# Nanobody substitutions against a Veillonella DUF1292 protein

The target was a DUF1292 domain-containing protein from Veillonella.

Target sequence: MATDAILDFYDALDFEIIDFDGYDTLFVELLDDGTYATVSDDDGHMPDTLDTPIVFNVYDDTDSFQWSVSLNDSHQLQALLEEHTSTEDFLNALQMIRTENIENYQ

Starting nanobody, numbered sequentially along the chain: EVQLVESGGGLVQPGRSLTLSCAASGFTSSINAAGWYRQAPGKQRELVAAIAGTETRYADSVKGRFTISRDNAKNSIYLQMNSLRPEDTALYYCAADIYDGGAKFYWGQGTQVTVSS

Co-folded model of the target and the binder:
Amino acid sequence: MATDAILDFYDALDFEIIDFDGYDTLFVELLDDGTYATVSDDDGHMPDTLDTPIVFNVYDDTDSFQWSVSLNDSHQLQALLEEHTSTEDFLNALQMIRTENIENYQ
Amino acid sequence: EVQLVESGGGLVQPGRSLTLSCAASGFTSSINAAGWYRQAPGKQRELVAAIAGTETRYADSVKGRFTISRDNAKNSIYLQMNSLRPEDTALYYCAADIYDGGAKFYWGQGTQVTVSS
């Protein structure tokens, strides 16, 4: 169950709550070609808290999964959006984290 | 039940080449990112190479000699190892971040590479 704090946080980041197959999903359009993202926890559900580890999932305009990146929490996502004002720079920063995550798994 | 299975290891002379393969199965979506790690006796496991989309990274000790690649149609990850040296001797592990409704990181069991005269 999403709390008001979760909903307010993501609304401020321009995410929408959409219904997908009966599940509430955090959604944002990324590019004008129909590329979009969702945010979830590690199990694919709405995160319970802002400190919950999250996954940023990227899909194309046919709803085909493209790639994802695990982030420490919602605060990390906010910081990345604030640090990178263009969508291209933001997505490049995520790709760097995606590769770093592989490097740091032990 | 996600599985990563490495193959292609063996005993080889210095200066020769080997190709390691990692077959991933047990999921319906896709491999998000993958890597090869190695561990020699008495040493810590270290990253050898990683691939995420078009981005690749390599340990300094293998740059120019090893190449990571992937075949999305076969859900397979490869490590081409050229100009092998005795210090490349190790147990090589495949690892992958696999998206299947969530995000989980998986390890293979490893394949031994021994470089010796």

All structures and outcomes here were computed from predicted interfaces, not measured.

## CDR3 and the target's strands

The first candidate carried Y99W in CDR3, where the binder's tyrosine lay against target N57 and F65 and hydrogen-bonded to target Y59. When Y99W was introduced, the predicted complex was tighter. Tryptophan kept those contacts and also reached target V55, so the larger ring probably covered more of the strand surface. This became the working design.

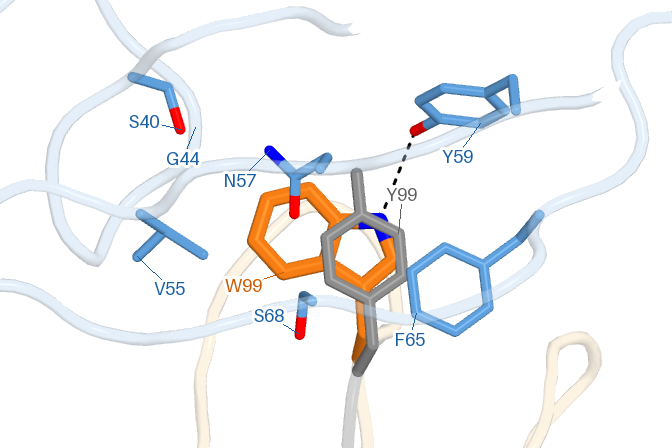
Y99W near target V55, N57, Y59 and F65, with the old side chain gray, the new one orange and target residues blue. In every panel, a dashed line is a polar contact in that particular model; the description keeps to bonds found in a majority of the models.

Next came A103L/F105L, also in CDR3. Binder A103 made a main-chain hydrogen bond with target D42, and binder F105 rested on target Y105. With both leucines, the candidate was predicted to rank above the working design. L103 kept the bond and added contacts with target V55 and S68, while L105 stayed on the target tyrosine. Binder A95 and W107 also met that tyrosine and the A33 backbone bonded to it, although binder N32 lost a hydrogen bond to target S68. Better nonpolar packing seemed the likely reason, with neither substitution tested alone. Both were carried forward.

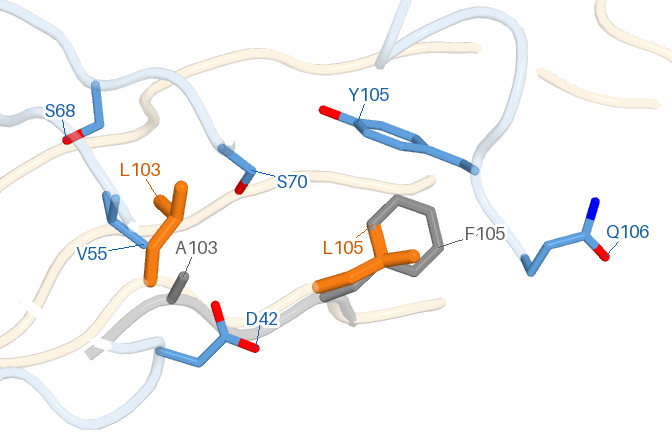
A103L/F105L with target D42, V55, S68 and Y105.

G101D/L103E changed a CDR3 glycine that grazed target D43 and G44, along with the leucine on target V55 and S68. Where this pair was made, predicted affinity fell sharply, and the binder could not be placed reliably. Two carboxylates beside target D42 and D43 would probably be repelled, though losing the leucine's packing or the glycine's flexibility could also have mattered.

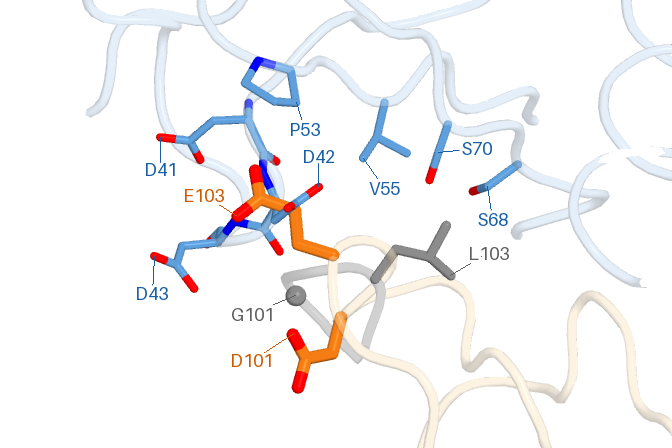
G101D/L103E laid onto the working design's pose, near target D42, D43, V55 and S68.

A95M lengthened a residue at the base of CDR3 that touched target Y105. With methionine introduced, the modelled complex was weaker. M95 still met the tyrosine, and binder Y37 gained a hydrogen bond to its backbone, but binder A33 lost its bond to it and W107 its packing. Binder L103 also left target S68. The longer side chain may have crowded its neighbours out of position.

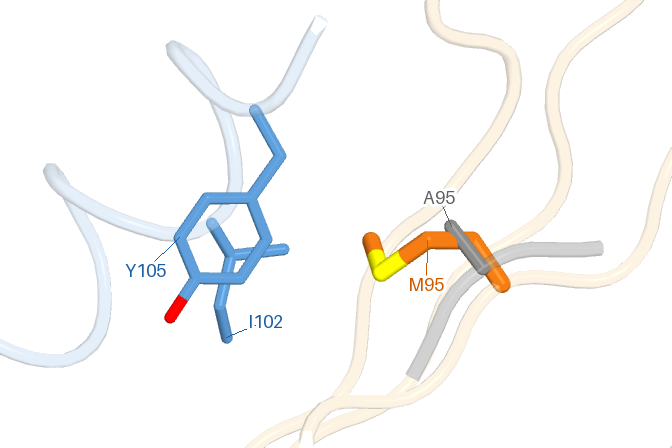
A95M beside target I102 and Y105.

## The target's helix and acidic loop

In CDR2, A52D/R57N replaced an alanine lying against target R98 and an arginine that touched target T99 and formed a salt bridge with target E103. With these substitutions, the binder was predicted to rank far below the working design. No dependable pose emerged. Removing the salt bridge while pushing a charge into a close-packed site could explain this, even with target R98 available as a partner for the aspartate.

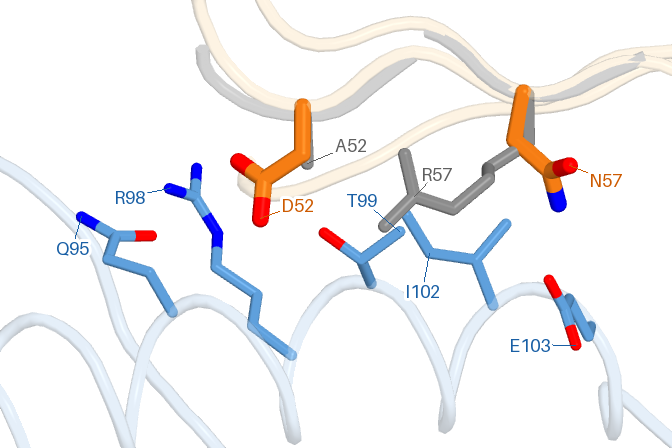
A52D/R57N overlaid on the working design's pose, with target R98, T99, I102 and E103.

A34F/L103Y put aromatic rings at a CDR1 position just within reach of target I102 and Y105, and at the CDR3 position covering target V55 and S68. Where both were made, computed affinity dropped steeply. The binding geometry was left uncertain. Either ring may have been too bulky for its site, and the pair could not show which.

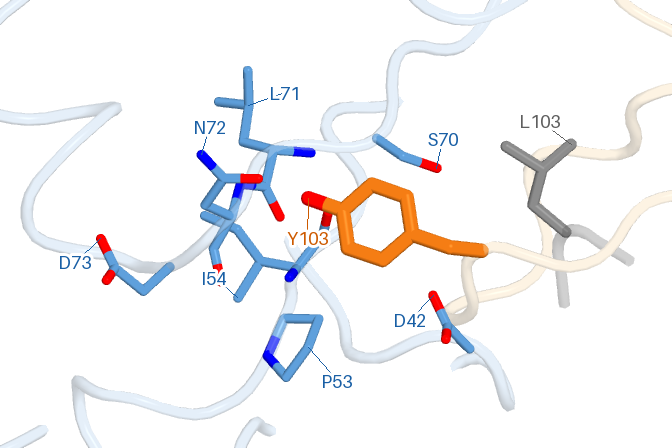
L103Y laid onto the working design's pose, near target D42, P53, I54 and S70.

R57Y changed only the CDR2 arginine that lay on target T99 and paired with target E103. When it was introduced, the predicted complex was weaker. Tyrosine made only glancing contact with the glutamate and replaced neither interaction, suggesting that this part of the helix suited a long, positively charged side chain.

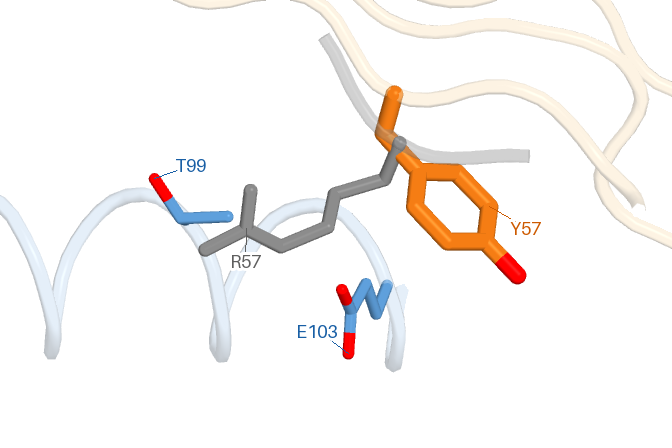
R57Y opposite target T99 and E103.

S29M/L103K altered a CDR1 serine at the edge of target F65, together with the leucine over target V55 and S68. With this pair, the candidate ranked far below the working design in predicted binding, and its placement was unreliable. Lysine might seem a natural partner for nearby target D42, but it probably fitted the nonpolar surface of V55 poorly. All three replacements of L103 had fared badly, though each came with a second substitution.

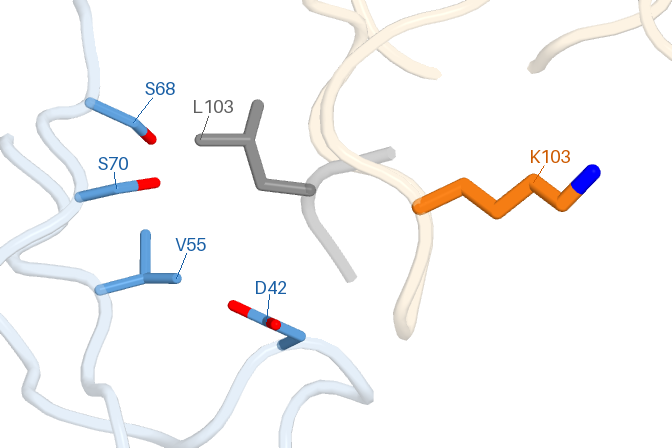
L103K superimposed on the working design's pose, with target D42, V55, S68 and S70.

G102K added a side chain where CDR3 skimmed target D42, D43 and G44. Here the binder's expected affinity slipped. K102 reached target D43, but binder K104 lost its salt bridge to that residue. The backbone bonds from binder L103 to target D42 and from binder A33 to target Y105 also disappeared. Glycine probably allowed a loop shape worth more than an extra complementary charge.

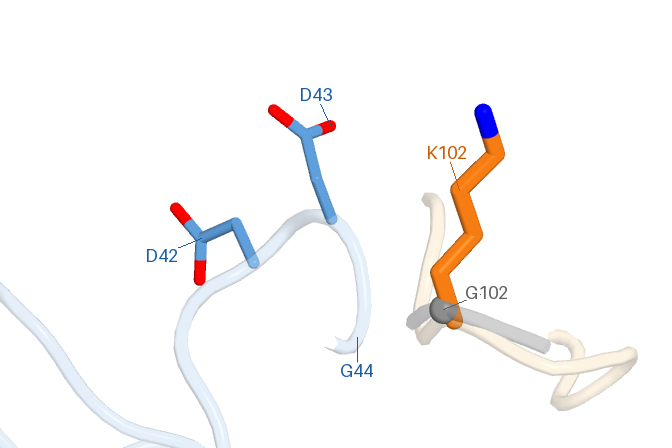
G102K beside target D42, D43 and G44.

## CDR1 and the target's aromatic residues

N32S/L105P shortened a CDR1 asparagine that hydrogen-bonded to target R98 and the backbone of target S68, and replaced the CDR3 leucine on target Y105. When the two were introduced, the modelled complex was weaker. The binder adopted a different pose, with S32 bonding to target Q95 and P105 touching target I102, Y105 and Q106. Serine may have been too short to bridge strand and helix, or proline may have reshaped CDR3.

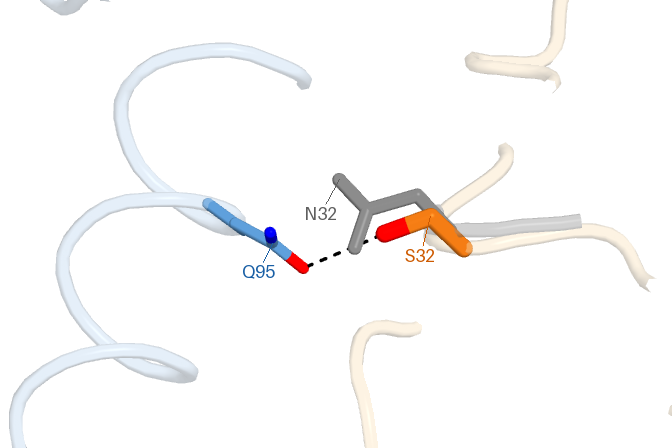
N32S near target Q95, with the previous binder laid onto the new pose.

S30L/W99H exchanged a CDR1 serine that brushed target F65 and the tryptophan that contacted target V55, N57, Y59 and F65. With both changes, the binder was predicted to rank far below the working design. There was no trustworthy pose to inspect. The smaller, more polar histidine plausibly covered this patch poorly, although the leucine may have contributed.

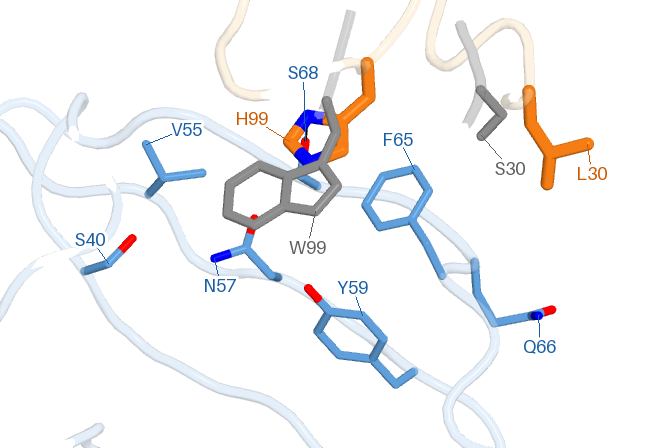
S30L/W99H with target V55, N57, Y59 and F65.

S30D changed that same serine at the margin of target F65, this time alone. Where it was made, predicted affinity was essentially preserved. D30 settled against F65 and binder R57 packed more closely on target E103, while binder A33 lost its bond to target Y105. These small shifts may have cancelled out, and the substitution was not kept.

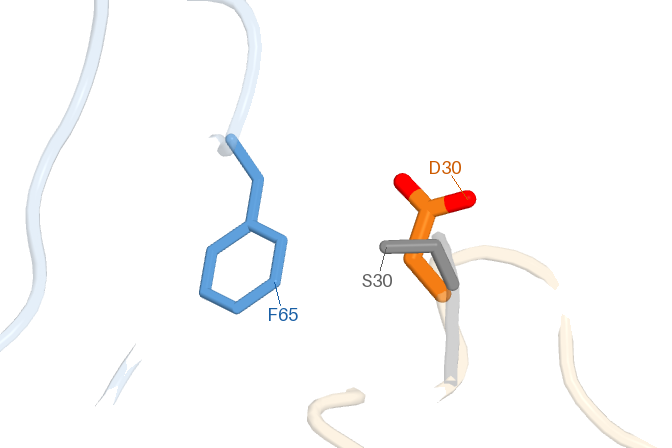
S30D next to target F65.

## CDR2 along the helix

A52K replaced the small CDR2 side chain facing target R98. When lysine was introduced, the computed complex was far weaker, with no well-defined pose. A long cation would probably be both cramped against the helix and repelled by the arginine.

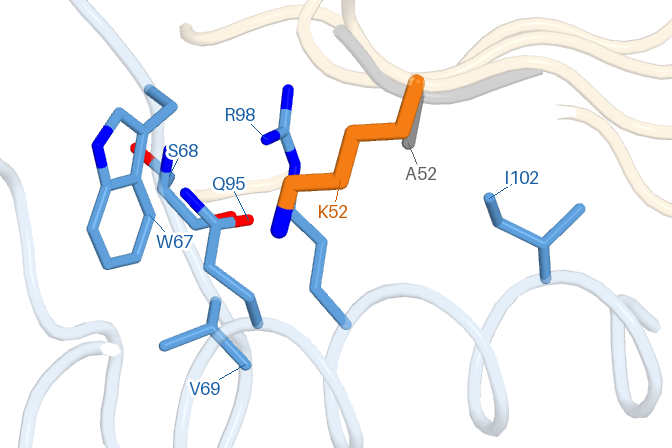
A52K placed on the working design's pose, near target W67, Q95, R98 and I102.

A50I enlarged another CDR2 alanine, which sat on target I102. With isoleucine, the binder was expected to rank below the working design. I50 touched both I102 and E103 of the target, and binder S30 met target F65, but binder L103 lost target S68 and binder A33 lost its bond to target Y105. The added bulk may have nudged the whole binder out of its best fit.

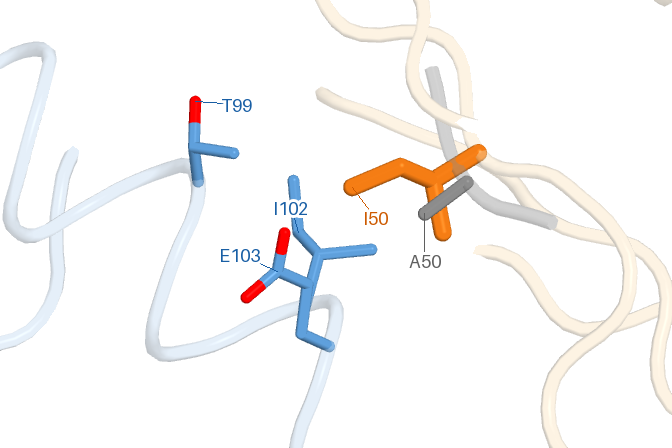
A50I against target T99, I102 and E103.

E55W replaced a CDR2 glutamate that scarcely reached target T99. Where this substitution was made, modelled affinity held about level. W55 lay across target T99 and I102, while binder R57 shifted its packing from target T99 to E103. The ring may have largely taken over surface that was already used, and the working design kept its glutamate.

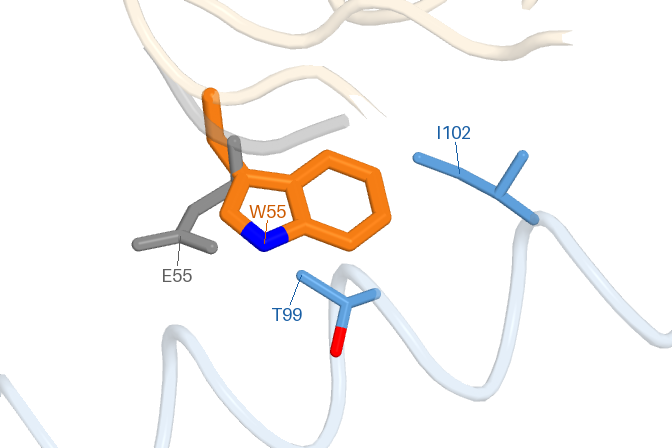
E55W with target T99 and I102.

A52V returned to the alanine against target R98. When valine was introduced, the predicted complex was tighter. V52 kept that contact and added target I102, suggesting room for a compact hydrophobic group where the candidates with charged residues had fared poorly. Binder A33 again lost its bond to target Y105, so that loss alone was a poor explanation for the earlier setbacks. A52V joined the working design.

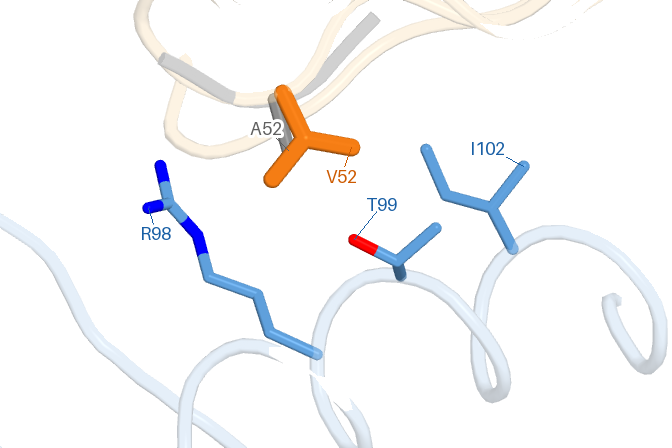
A52V beside target R98, T99 and I102.

## The F65 patch and neighbouring loops

S30T/W99Y changed the CDR1 serine bordering target F65 and restored tyrosine in CDR3, where the tryptophan by now contacted only target N57 and F65. With this pair, the binder was predicted to rank above the working design. T30 packed against F65, and Y99 touched both F65 and Y59 of the target, hydrogen-bonding to the latter. Binder L103 gained target V69, while binder W107 lost a bond to the backbone of target Q106.

Since tryptophan had earlier outranked tyrosine, either threonine supplied the gain or the preferred ring depended on the surrounding substitutions. The contacts did not settle this. Both changes were carried forward.

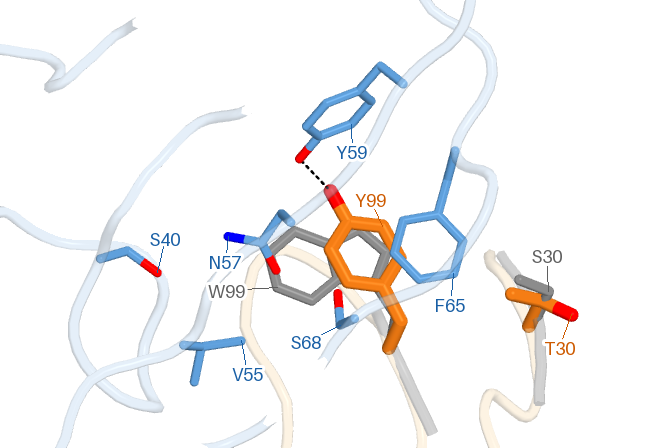
S30T/W99Y with target N57, Y59 and F65.

G53E/G101H replaced two binder glycines, one in CDR2 lightly touching target R98 and one in CDR3 close to target D43 and G44. Where both were made, expected affinity fell a long way. No reliable pose was available to explain it, but either loop may have needed glycine's small size or backbone freedom.

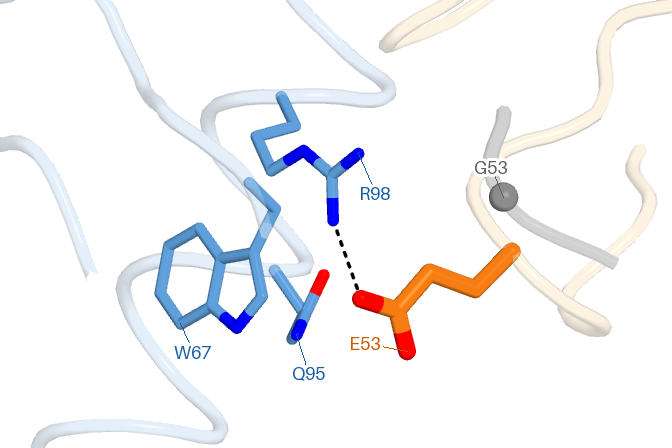
G53E near target W67, Q95 and R98.

A33G/Y99S trimmed a CDR1 alanine on the fringe of target I102 and Y105, and the tyrosine engaging target Y59 and F65. When these were introduced, the predicted complex was much weaker and its arrangement uncertain. Loss of the aromatic ring was the likeliest cause, though glycine could also have loosened CDR1.

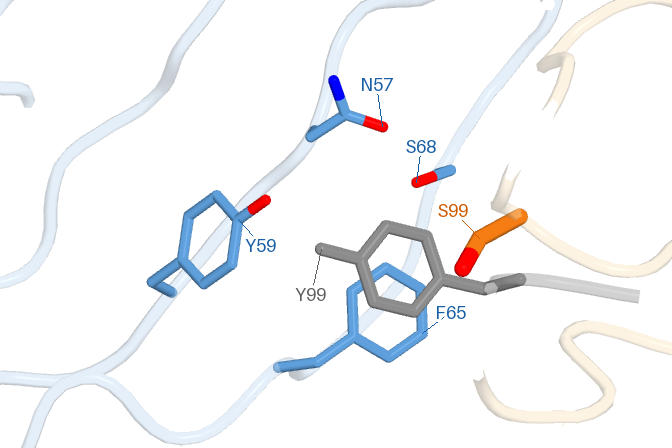
Y99S laid onto the working design's pose, with target N57, Y59, F65 and S68.

## The interface as a whole

The best design in the series differed from the start by S30T/A52V/A103L/F105L, with position 99 back at tyrosine. It ranked far above the start in predicted binding, and its interface was modelled with confidence.

Final sequence: EVQLVESGGGLVQPGRSLTLSCAASGFTSTINAAGWYRQAPGKQRELVAAIVGTETRYADSVKGRFTISRDNAKNSIYLQMNSLRPEDTALYYCAADIYDGGLKLYWGQGTQVTVSS

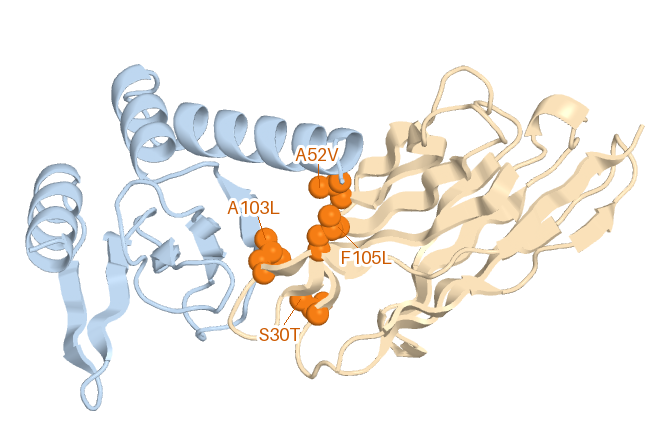
The whole final complex, with the target pale blue, the binder pale orange and the side chains that differ from the start as orange spheres.

On the target's strands and the adjoining F65, the predictions favored a large aromatic at binder position 99, either tyrosine or tryptophan. The best design supported it with T30 against target F65 and L103 over target V55, S68 and V69, though each arrived as half of a pair. Binder N32 linked this surface to the helix through hydrogen bonds with target S68 and R98.

Along the helix, the models preferred compact nonpolar residues around target I102, with alanine at binder position 50 and valine at 52. They also preferred arginine at 57, although its salt bridge to target E103 was not among the final model's contacts. Binder Y37 bonded to the backbone of target I102 and, with A95, D97, L105 and W107, surrounded target Y105. At the acidic loop, the favored arrangement kept binder G102, the main-chain bond from binder L103 to target D42, and the salt bridge from binder K104 to target D43.

The predictions argued against extra bulk at binder positions 50 and 95, charge at 52 and lysine at 102. Less directly, through paired substitutions, they disfavored charged or aromatic residues at 103, smaller polar residues at 99, and replacing the glycines at 53 and 101. Overall they favored modest hydrophobic additions that left the main polar anchors in place.